# Designing a minibinder against Streptomyces OsmC

The binder covers two neighbouring surfaces of the osmotically inducible protein OsmC from Streptomyces: an exposed strand edge and a largely nonpolar patch of helices. The binder's own strand pairs with that edge, while its two helices lie across the patch. All structures are models, and whether an edit strengthens, weakens or maintains binding is decided by computation, not measurement.

Target sequence: MARGTGERERSMSTGERTLYTTTAVSLRDPDRVRVGEEGHRELFVVGPDASETLFDEPAWNPEQMYAAAVASCLHQALALVASEVGVDTHGSRVKAVVSLEHTGPLRYSFSTTVSVDLPGVEPRRRDEVIAEALRSCPMGQGMEVKATP

Starting binder, 75 residues: SDNTMTITLTANFDMESEDDYRELHEKMASAMLSVFAQFEADGKPINSYEIFAEAMKGVLEAFMAIFEEFNKRKQ

A model of the two together, with the target as the first chain:
């Protein structure tokens, strides 16, 4: 199957619209990352039996890699912070939805919505651990950040 | 749900032309490939979640630097 693309001919016309959207989900038990929708290739199964690498996969676009990097970096930071304060991350999920937005003439935006699911953790504690994890991630610098419980 | 927190991250770019956006993509693609190549050269094949996550942190750092570079072009 040829690389299907939702790509549209670029236009200088104004108005906000989504040009491209992709999704990545970091999962635990087992540790793995899935990029795209169900039925697409899975980046890694990261447990002891990781069977493939990113280097030999079909072409990945930068937005897919950015989504995977955001989700996995935050998830690893979350695991480290949670370990320090005795919070269990069993069954946790980090999902990043990355959209390329055209918000005006020659103005582009990567808009990323990150959803962190931390089952069985009291909401106040959940929010504290997630906030600390975000502070230790590269994307916490130089970007507008809005957190919604 | 009660167990979910949502975070929104936004990176904005002002471009002088559509060619600048294509350049952004090319720089991002080159950066991610360079990070993976460096991990292989260092004897750290990306074959576990821990090494993958370390590589992703490197990729993300490179992307943030590229985004900052492009934001500075509007002078």
């Amino acid at each position: 199957m040829a690389r299907g693309t939702g790509e549209r001919e670029r236009s200088m016309s104004t108005g906000e619209r989504t040009l491209y959207t992709t999704t990545a989900v970091s999962l635990r038990d087992p540790d793995r990352v899935r990029v795209g929708e169900e039925g697409h290739r899975e980046l890694f199964v990261v447990g002891p039996d990781a069977s493939e690498t990113l280097f030999d996969e079909p072409a990945w676009n930068p937005e897919q890699m950015y989504a995977a990097a955001v989700a996995s970096c935050l998830h690893q930071a979350l695991a480290l912070v949670a370990s320090e304060v005795g919070v269990d991350t069993h069954g946790s999920r980090v999902k990043a939805v990355v959209s390329l937005e055209h918000t005006g003439p020659l103005r582009y935006s990567f808009s990323t919505t990150v959803s962190v699911d931390l089952p069985g953790v009291e909401p106040r504690r959940r929010d504290e651990v997630i906030a600390e994890a975000l502070r230790s991630c590269p994307m916490g610098q130089g970007m507008e950040v809005k957190a919604t419980p | 749900s009660d167990n979910t927190m949502t975070i929104t991250l936004t990176a904005n770019f002002d471009m002088e032309s559509e060619d600048d956006y294509r350049e952004l993509h090319e720089k991002m693609a080159s950066a991610m490939l360079s990070v993976f190549a460096q991990f292989e050269a260092d004897g750290k094949p990306i074959n576990s979640y821990e090494i993958f996550a370390e590589a992703m942190k490197g990729v993300l750092e490179a992307f943030m630097a590229i985004f900052e570079e492009f934001n500075k072009r509007k002078q």

Every edit is in the binder. Each variant is built from and compared with the running best, initially the starting design.

## Helix 2 and nearby loops

Met56 touches target Met65 and Ala69, and Leu60 sits among target Tyr66, Val70 and Met139. What follows from changing methionine 56 to tyrosine and leucine 60 to glutamine?

Result: The variant is predicted to bind much more weakly, with no reliable pose. A bulky ring and a polar amide may both suit this greasy surface poorly.

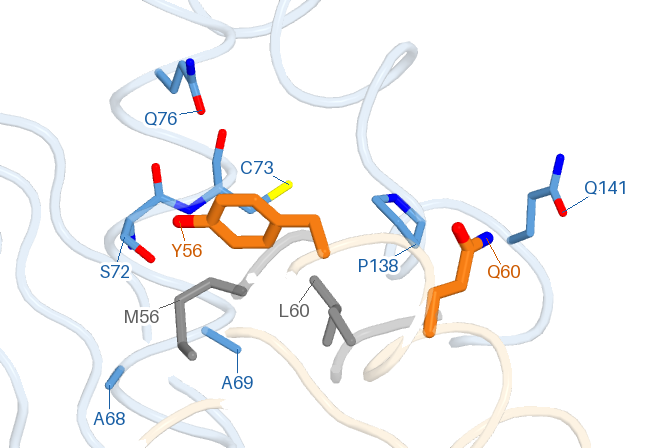
Methionine 56 to tyrosine and leucine 60 to glutamine, overlaid on the earlier pose near target Ala69 and Cys73, with old side chains gray, new ones orange and target residues blue. Only one of the repeated predictions is pictured each time, with dashes for its possible hydrogen bonds; some don't hold up in repeat predictions, and the text doesn't count them.

Glu16 grazes target Leu106, while Phe52 rests on target Val33 and Leu54. How does changing glutamate 16 to isoleucine and phenylalanine 52 to asparagine affect binding?

Result: A weaker binder is expected. Ile16 still only grazes Leu106, and Asn52 trades the ring's partners for target Val45. The small amide probably covers this nonpolar area less well.

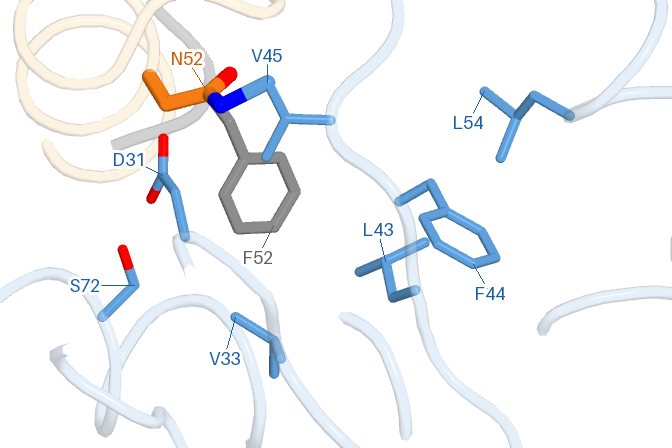
Phenylalanine 52 to asparagine, near target Val33, Val45 and Leu54.

Phe13 pairs its backbone with target Tyr108, Asn47 has no lasting contact, and Tyr49 hydrogen-bonds to target Ser26. What about phenylalanine 13 to leucine, asparagine 47 to aspartate and tyrosine 49 to phenylalanine?

Result: This variant is predicted to bind more tightly and becomes the running best. Leu13 keeps the pairing and adds packing on target Phe110, while Asp47 stays free. Phe49, lacking the hydroxyl, lies against target Arg28, Asp31, His75 and Gln76. Better packing may outweigh the lost hydrogen bond, though no edit can be credited alone.

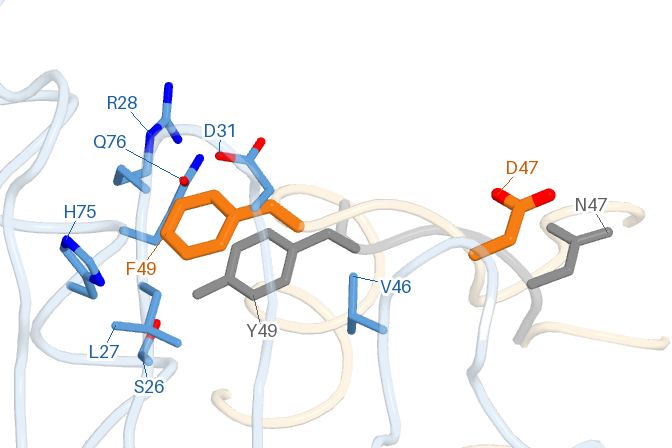
Tyrosine 49 to phenylalanine and asparagine 47 to aspartate, near target Ser26, Arg28 and Gln76.

## The two helices and the adjoining strand

Tyr21 hydrogen-bonds to target Glu63 and touches target Leu100; Phe63 packs against target Met65 and Tyr66. What happens on changing tyrosine 21 to alanine and phenylalanine 63 to methionine?

Result: Predicted binding is far weaker, and the model finds no convincing placement. Removing two rings plausibly takes support from both helices.

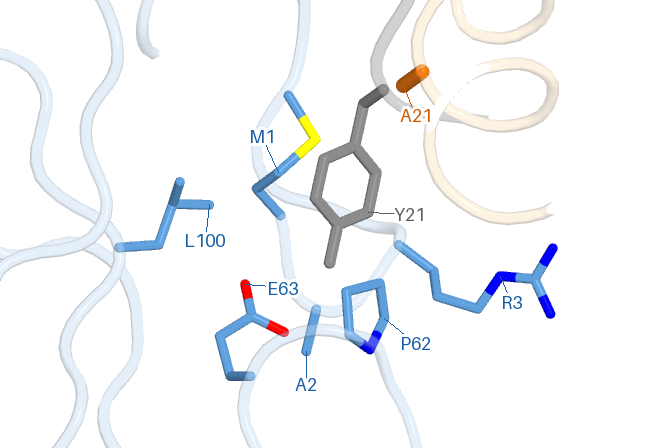
Tyrosine 21 to alanine, overlaid on the earlier pose near target Pro62, Glu63 and Leu100.

Thr4 touches target Ser115, Asn12 brushes the target strand around Ser109, and His25 meets target Asn61 and Pro62. How do threonine 4 to valine, asparagine 12 to tyrosine and histidine 25 to valine fare?

Result: The variant is expected to be a much weaker binder. Val4 and Tyr12 add packing, but Val25 keeps only Pro62, and binder Tyr21 loses its bond to target Glu63. A loosened helix 1 may be responsible.

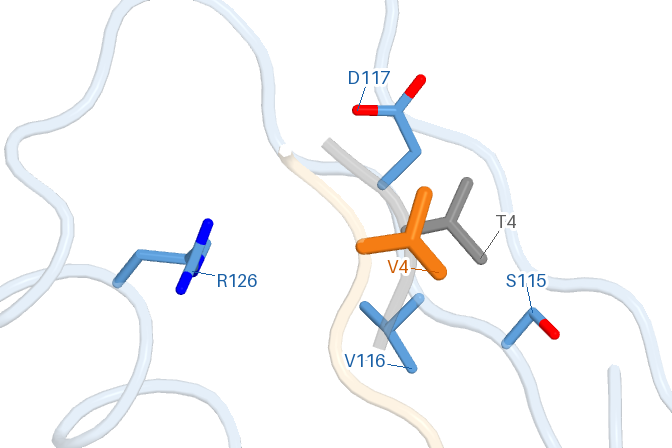
Threonine 4 to valine, near target Ser115 and Asp117.

Leu24 just reaches target Phe110, and Met56 now lies on target Ala69 and Ser72. What comes of leucine 24 to methionine with methionine 56 to leucine?

Result: Although both swaps are conservative, the variant is predicted to bind far more weakly, and its pose is uncertain. Position 56 may need methionine's slim, flexible shape, but either edit could be responsible.

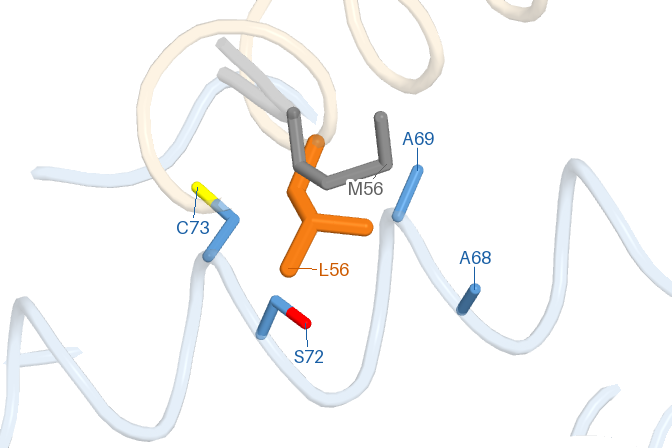
Methionine 56 to leucine, overlaid on the earlier pose near target Ala69 and Ser72.

Glu18 makes no steady target contact. What if the edits are glutamate 18 to leucine and, against target Ala69 and Ser72 again, methionine 56 to aspartate?

Result: A much weaker binder is expected, with no dependable pose. Aspartate would probably bury a charge without a partner.

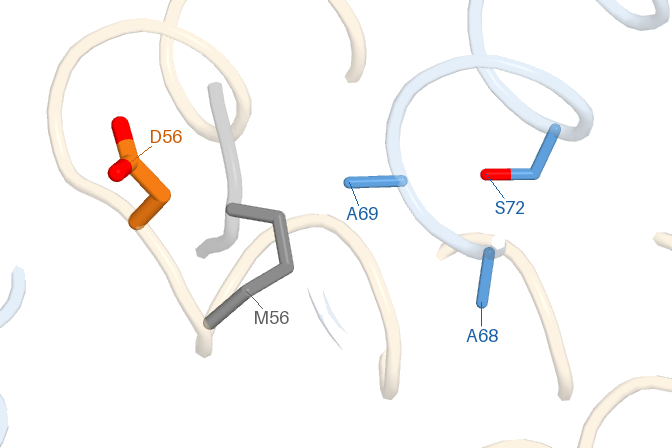
Methionine 56 to aspartate, near target Ala68, Ala69 and Ser72.

Thr6 pairs its backbone with target Thr148, and Phe52 nestles among target Val33, Val45, Val46 and Ser72. What is the effect of threonine 6 to serine and phenylalanine 52 to tyrosine?

Result: The variant is predicted to bind much more weakly. Ser6 bonds to target Ser115 instead, and Tyr52 keeps only Val45 while reaching target Gln76. The hydroxyl may push the ring off the valines, and serine generally favors strands less than threonine does.

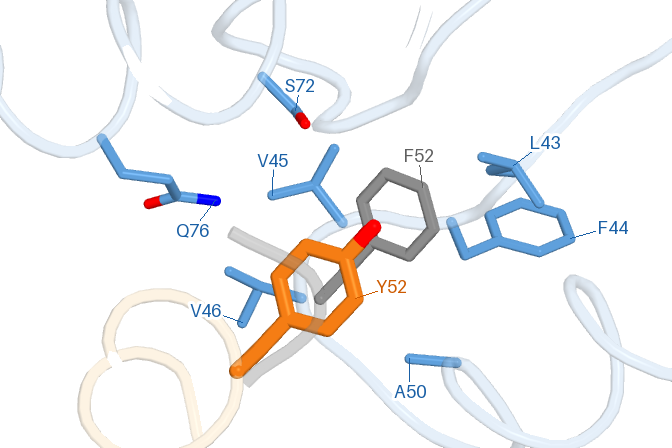
Phenylalanine 52 to tyrosine, near target Val45, Val46 and Gln76.

## The strand edge and the helical patch

Asn3 pairs its backbone with target Leu118, while Lys57 leans on target Cys73 and Pro138. How does binding respond to asparagine 3 to phenylalanine and lysine 57 to isoleucine?

Result: It is predicted to be far weaker. The binder shifts, Phe3 packs near target Arg93 and Lys95 without the Leu118 pairing, and Ile57 retains only Cys73. Binder Asp2 also loses its bond to target Arg126, suggesting that the strand's start comes loose.

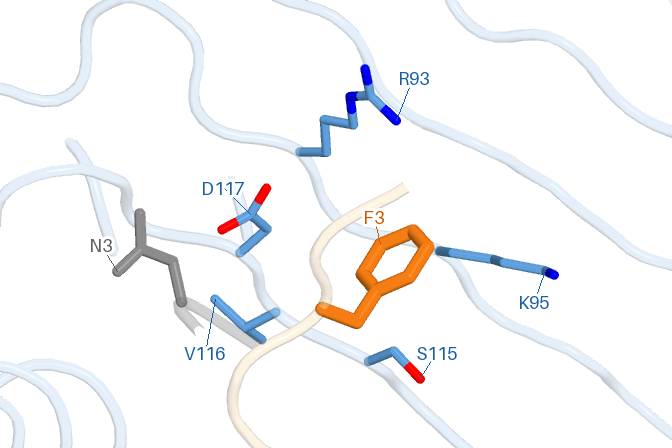
Asparagine 3 to phenylalanine near target Arg93, Lys95 and Val116, with the old binder overlaid on the new pose.

Met5 reaches target Asp127 and Ile130, and Leu60 fills the space from target Tyr66 to Pro138. What do methionine 5 to leucine and leucine 60 to phenylalanine do?

Result: The variant is expected to be a far weaker binder. Leu5 no longer reaches Asp127. Phe60 gains target Met143 but gives up Ala69, Cys73 and Pro138, and binder Lys57 loses its packing too. The ring may be too large to let helix 2 settle.

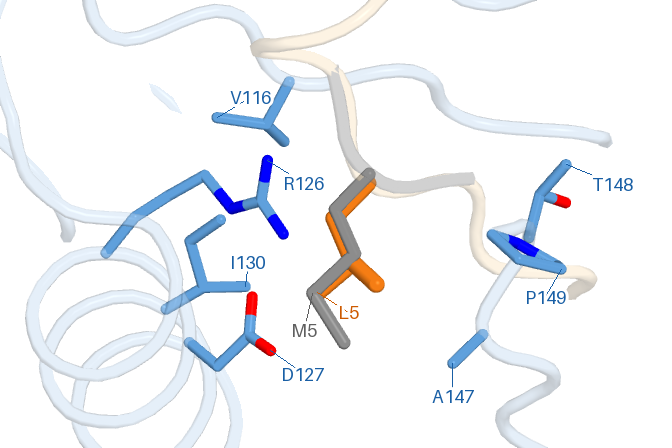
Methionine 5 to leucine, near target Asp127 and Ile130.

Ile7 packs on target Leu134, Asn12 brushes target Ser109, and Glu50 touches target Gln76 close to the like-charged target Asp31. How about isoleucine 7 to valine, asparagine 12 to histidine and glutamate 50 to phenylalanine?

Result: Much weaker binding is predicted. Val7 keeps Leu134 and adds target Ala147, while His12 and Phe50 scarcely touch the target. These contacts do not explain so large a drop.

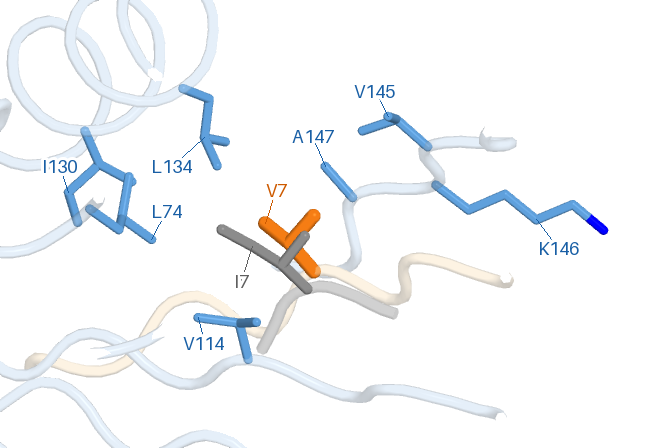
Isoleucine 7 to valine, near target Val114, Leu134 and Ala147.

Ser17 has no stable contact, and Phe63 sits against target Met65 and Tyr66. What follows from serine 17 to tyrosine and phenylalanine 63 to asparagine?

Result: The variant is predicted to bind far more weakly and has no trustworthy pose. Together with the earlier methionine variant, this suggests that position 63 needs its ring, though neither edit is tested alone.

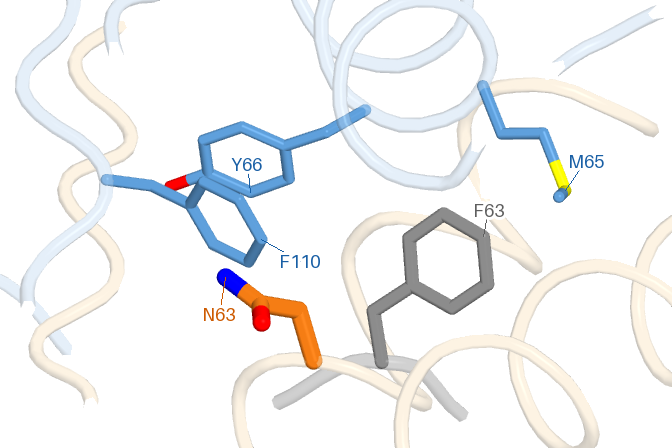
Phenylalanine 63 to asparagine, overlaid on the earlier pose near target Met65, Tyr66 and Phe110.

Asn3 and Met5 pair with target Leu118 and Val116, and Tyr21 bonds to target Glu63. What happens with asparagine 3 to tyrosine, methionine 5 to tyrosine and tyrosine 21 to arginine?

Result: A far weaker binder is expected, and its placement is unresolved. Two new rings may crowd the strand's start, and arginine may not replace tyrosine's packing, even beside a glutamate.

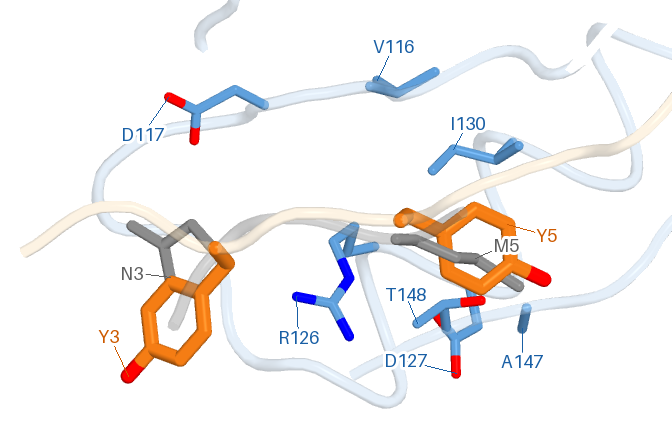
Methionine 5 to tyrosine and asparagine 3 to tyrosine, near target Val116, Arg126 and Ile130.

## Around target Gln76 and Phe110

Arg22 has no consistent target contact, and Ala53 touches target Gln76. How do arginine 22 to tyrosine and alanine 53 to glutamine fare?

Result: The variant is predicted to bind more tightly and takes over as the running best. Tyr22 stays clear of the target, Gln53 still touches Gln76, and binder Phe49 moves from target His75 and Gln76 toward Arg32. Glutamine may suit this polar rim, but the contacts offer no clear explanation.

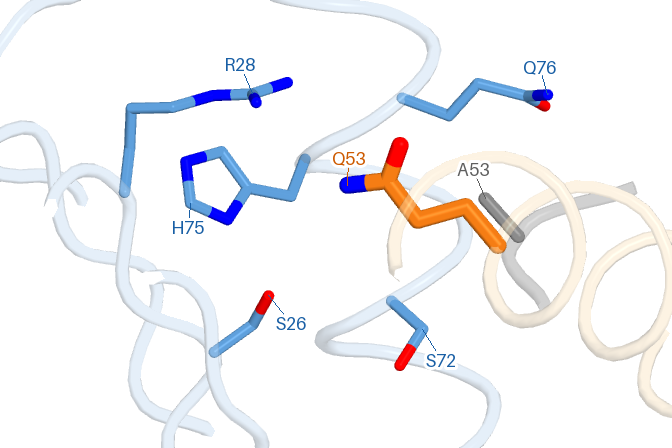
Alanine 53 to glutamine, near target Ser72, His75 and Gln76.

Leu9 packs against target Thr112, Met139 and Met143, and Gln53 against target Gln76. What comes of leucine 9 to asparagine and glutamine 53 to leucine?

Result: This one is expected to be a much weaker binder. Leu53 adds target Ser72, which binder Met56 loses. Asn9 keeps its backbone pairing but packs only on Met143, probably leaving a nonpolar pocket underfilled.

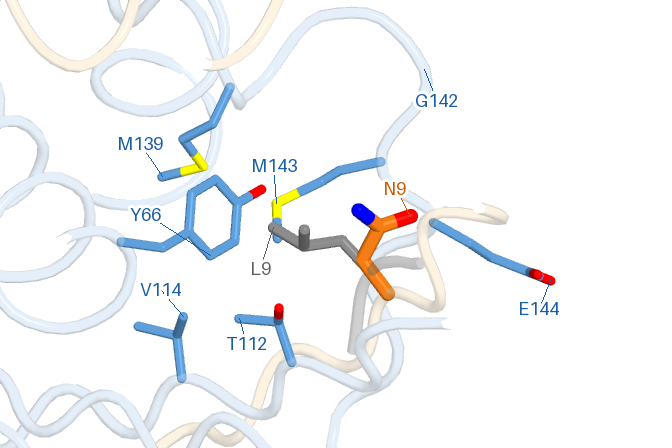
Leucine 9 to asparagine, near target Thr112, Met139 and Met143.

Ala11 pairs its backbone with target Phe110, and Glu16 grazes target Leu106. What is the effect of alanine 11 to serine and glutamate 16 to tryptophan?

Result: The variant is predicted to bind about equally well, so the running best stands. Ser11 loses the pairing while Trp16 packs on Leu106, and the two effects may cancel.

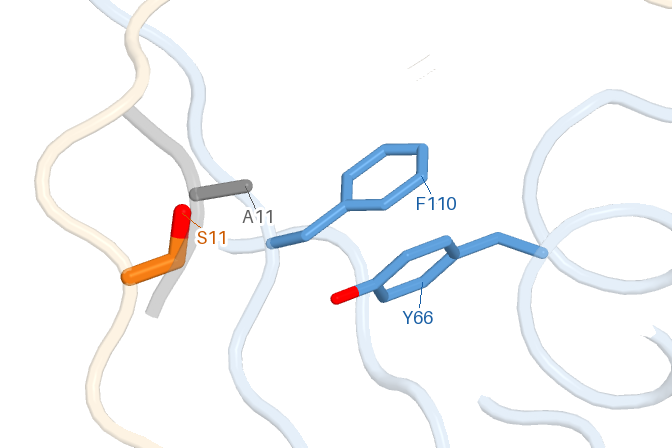
Alanine 11 to serine, near target Tyr66 and Phe110.

Leu9 lies beside target Met139 and Met143, and Ala11 opposite target Phe110. What about leucine 9 to phenylalanine and alanine 11 to valine?

Result: The variant is expected to be a stronger binder and becomes the running best. Both backbone pairings hold, Phe9 additionally reaches target Val114, and binder Thr8 gains a hydrogen bond to target Thr113. The ring probably fills the pocket more fully, and valine may stabilize the strand.

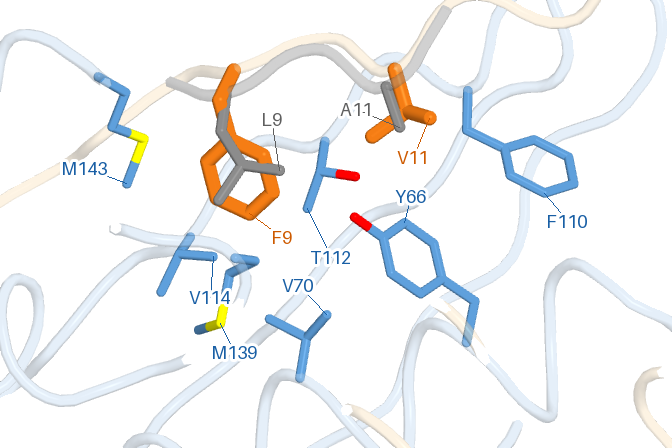
Leucine 9 to phenylalanine and alanine 11 to valine, near target Phe110, Val114 and Met139.

## The whole interface

That last variant is the overall best, carrying Phe9, Val11, Leu13, Tyr22, Asp47, Phe49 and Gln53. It is predicted to bind far more tightly than the starting design, with a confidently modelled interface.

Final binder: SDNTMTITFTVNLDMESEDDYYELHEKMASAMLSVFAQFEADGKPIDSFEIFQEAMKGVLEAFMAIFEEFNKRKQ

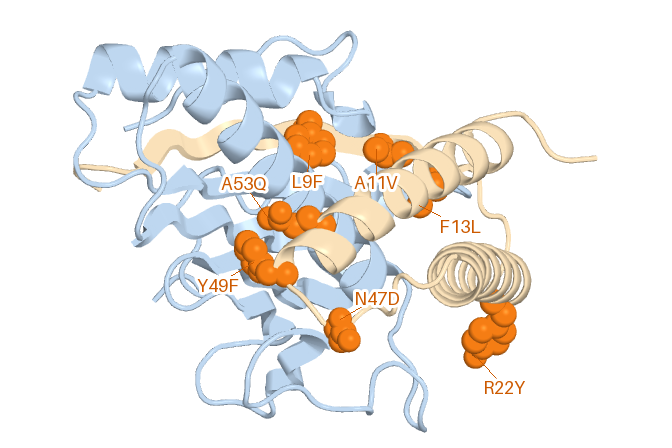
The final complex, with the target pale blue, the binder pale orange and side chains that differ from the start as orange spheres.

Since edits always come in groups, lessons about single positions are inferences. The predictions favor continuous backbone pairing with the target strand from Tyr108 to Leu118. On the binder's strand, they favor methionine at 5, a large nonpolar side chain at 9 against target Met139 and Met143, and aliphatic residues at 11 and 13 near target Phe110.

On the binder's helices, they favor Tyr21 beside target Glu63, phenylalanines at 49 and 52 around target Val33, and glutamine at 53 by target Gln76. Over target Met65 to Cys73, they favor flexible Met56, medium-sized Leu60 and aromatic Phe63. They disfavor polar groups at binder positions 9, 52, 56, 60 and 63, rings at 3, 5, 56 and 60, and loss of the ring at 21.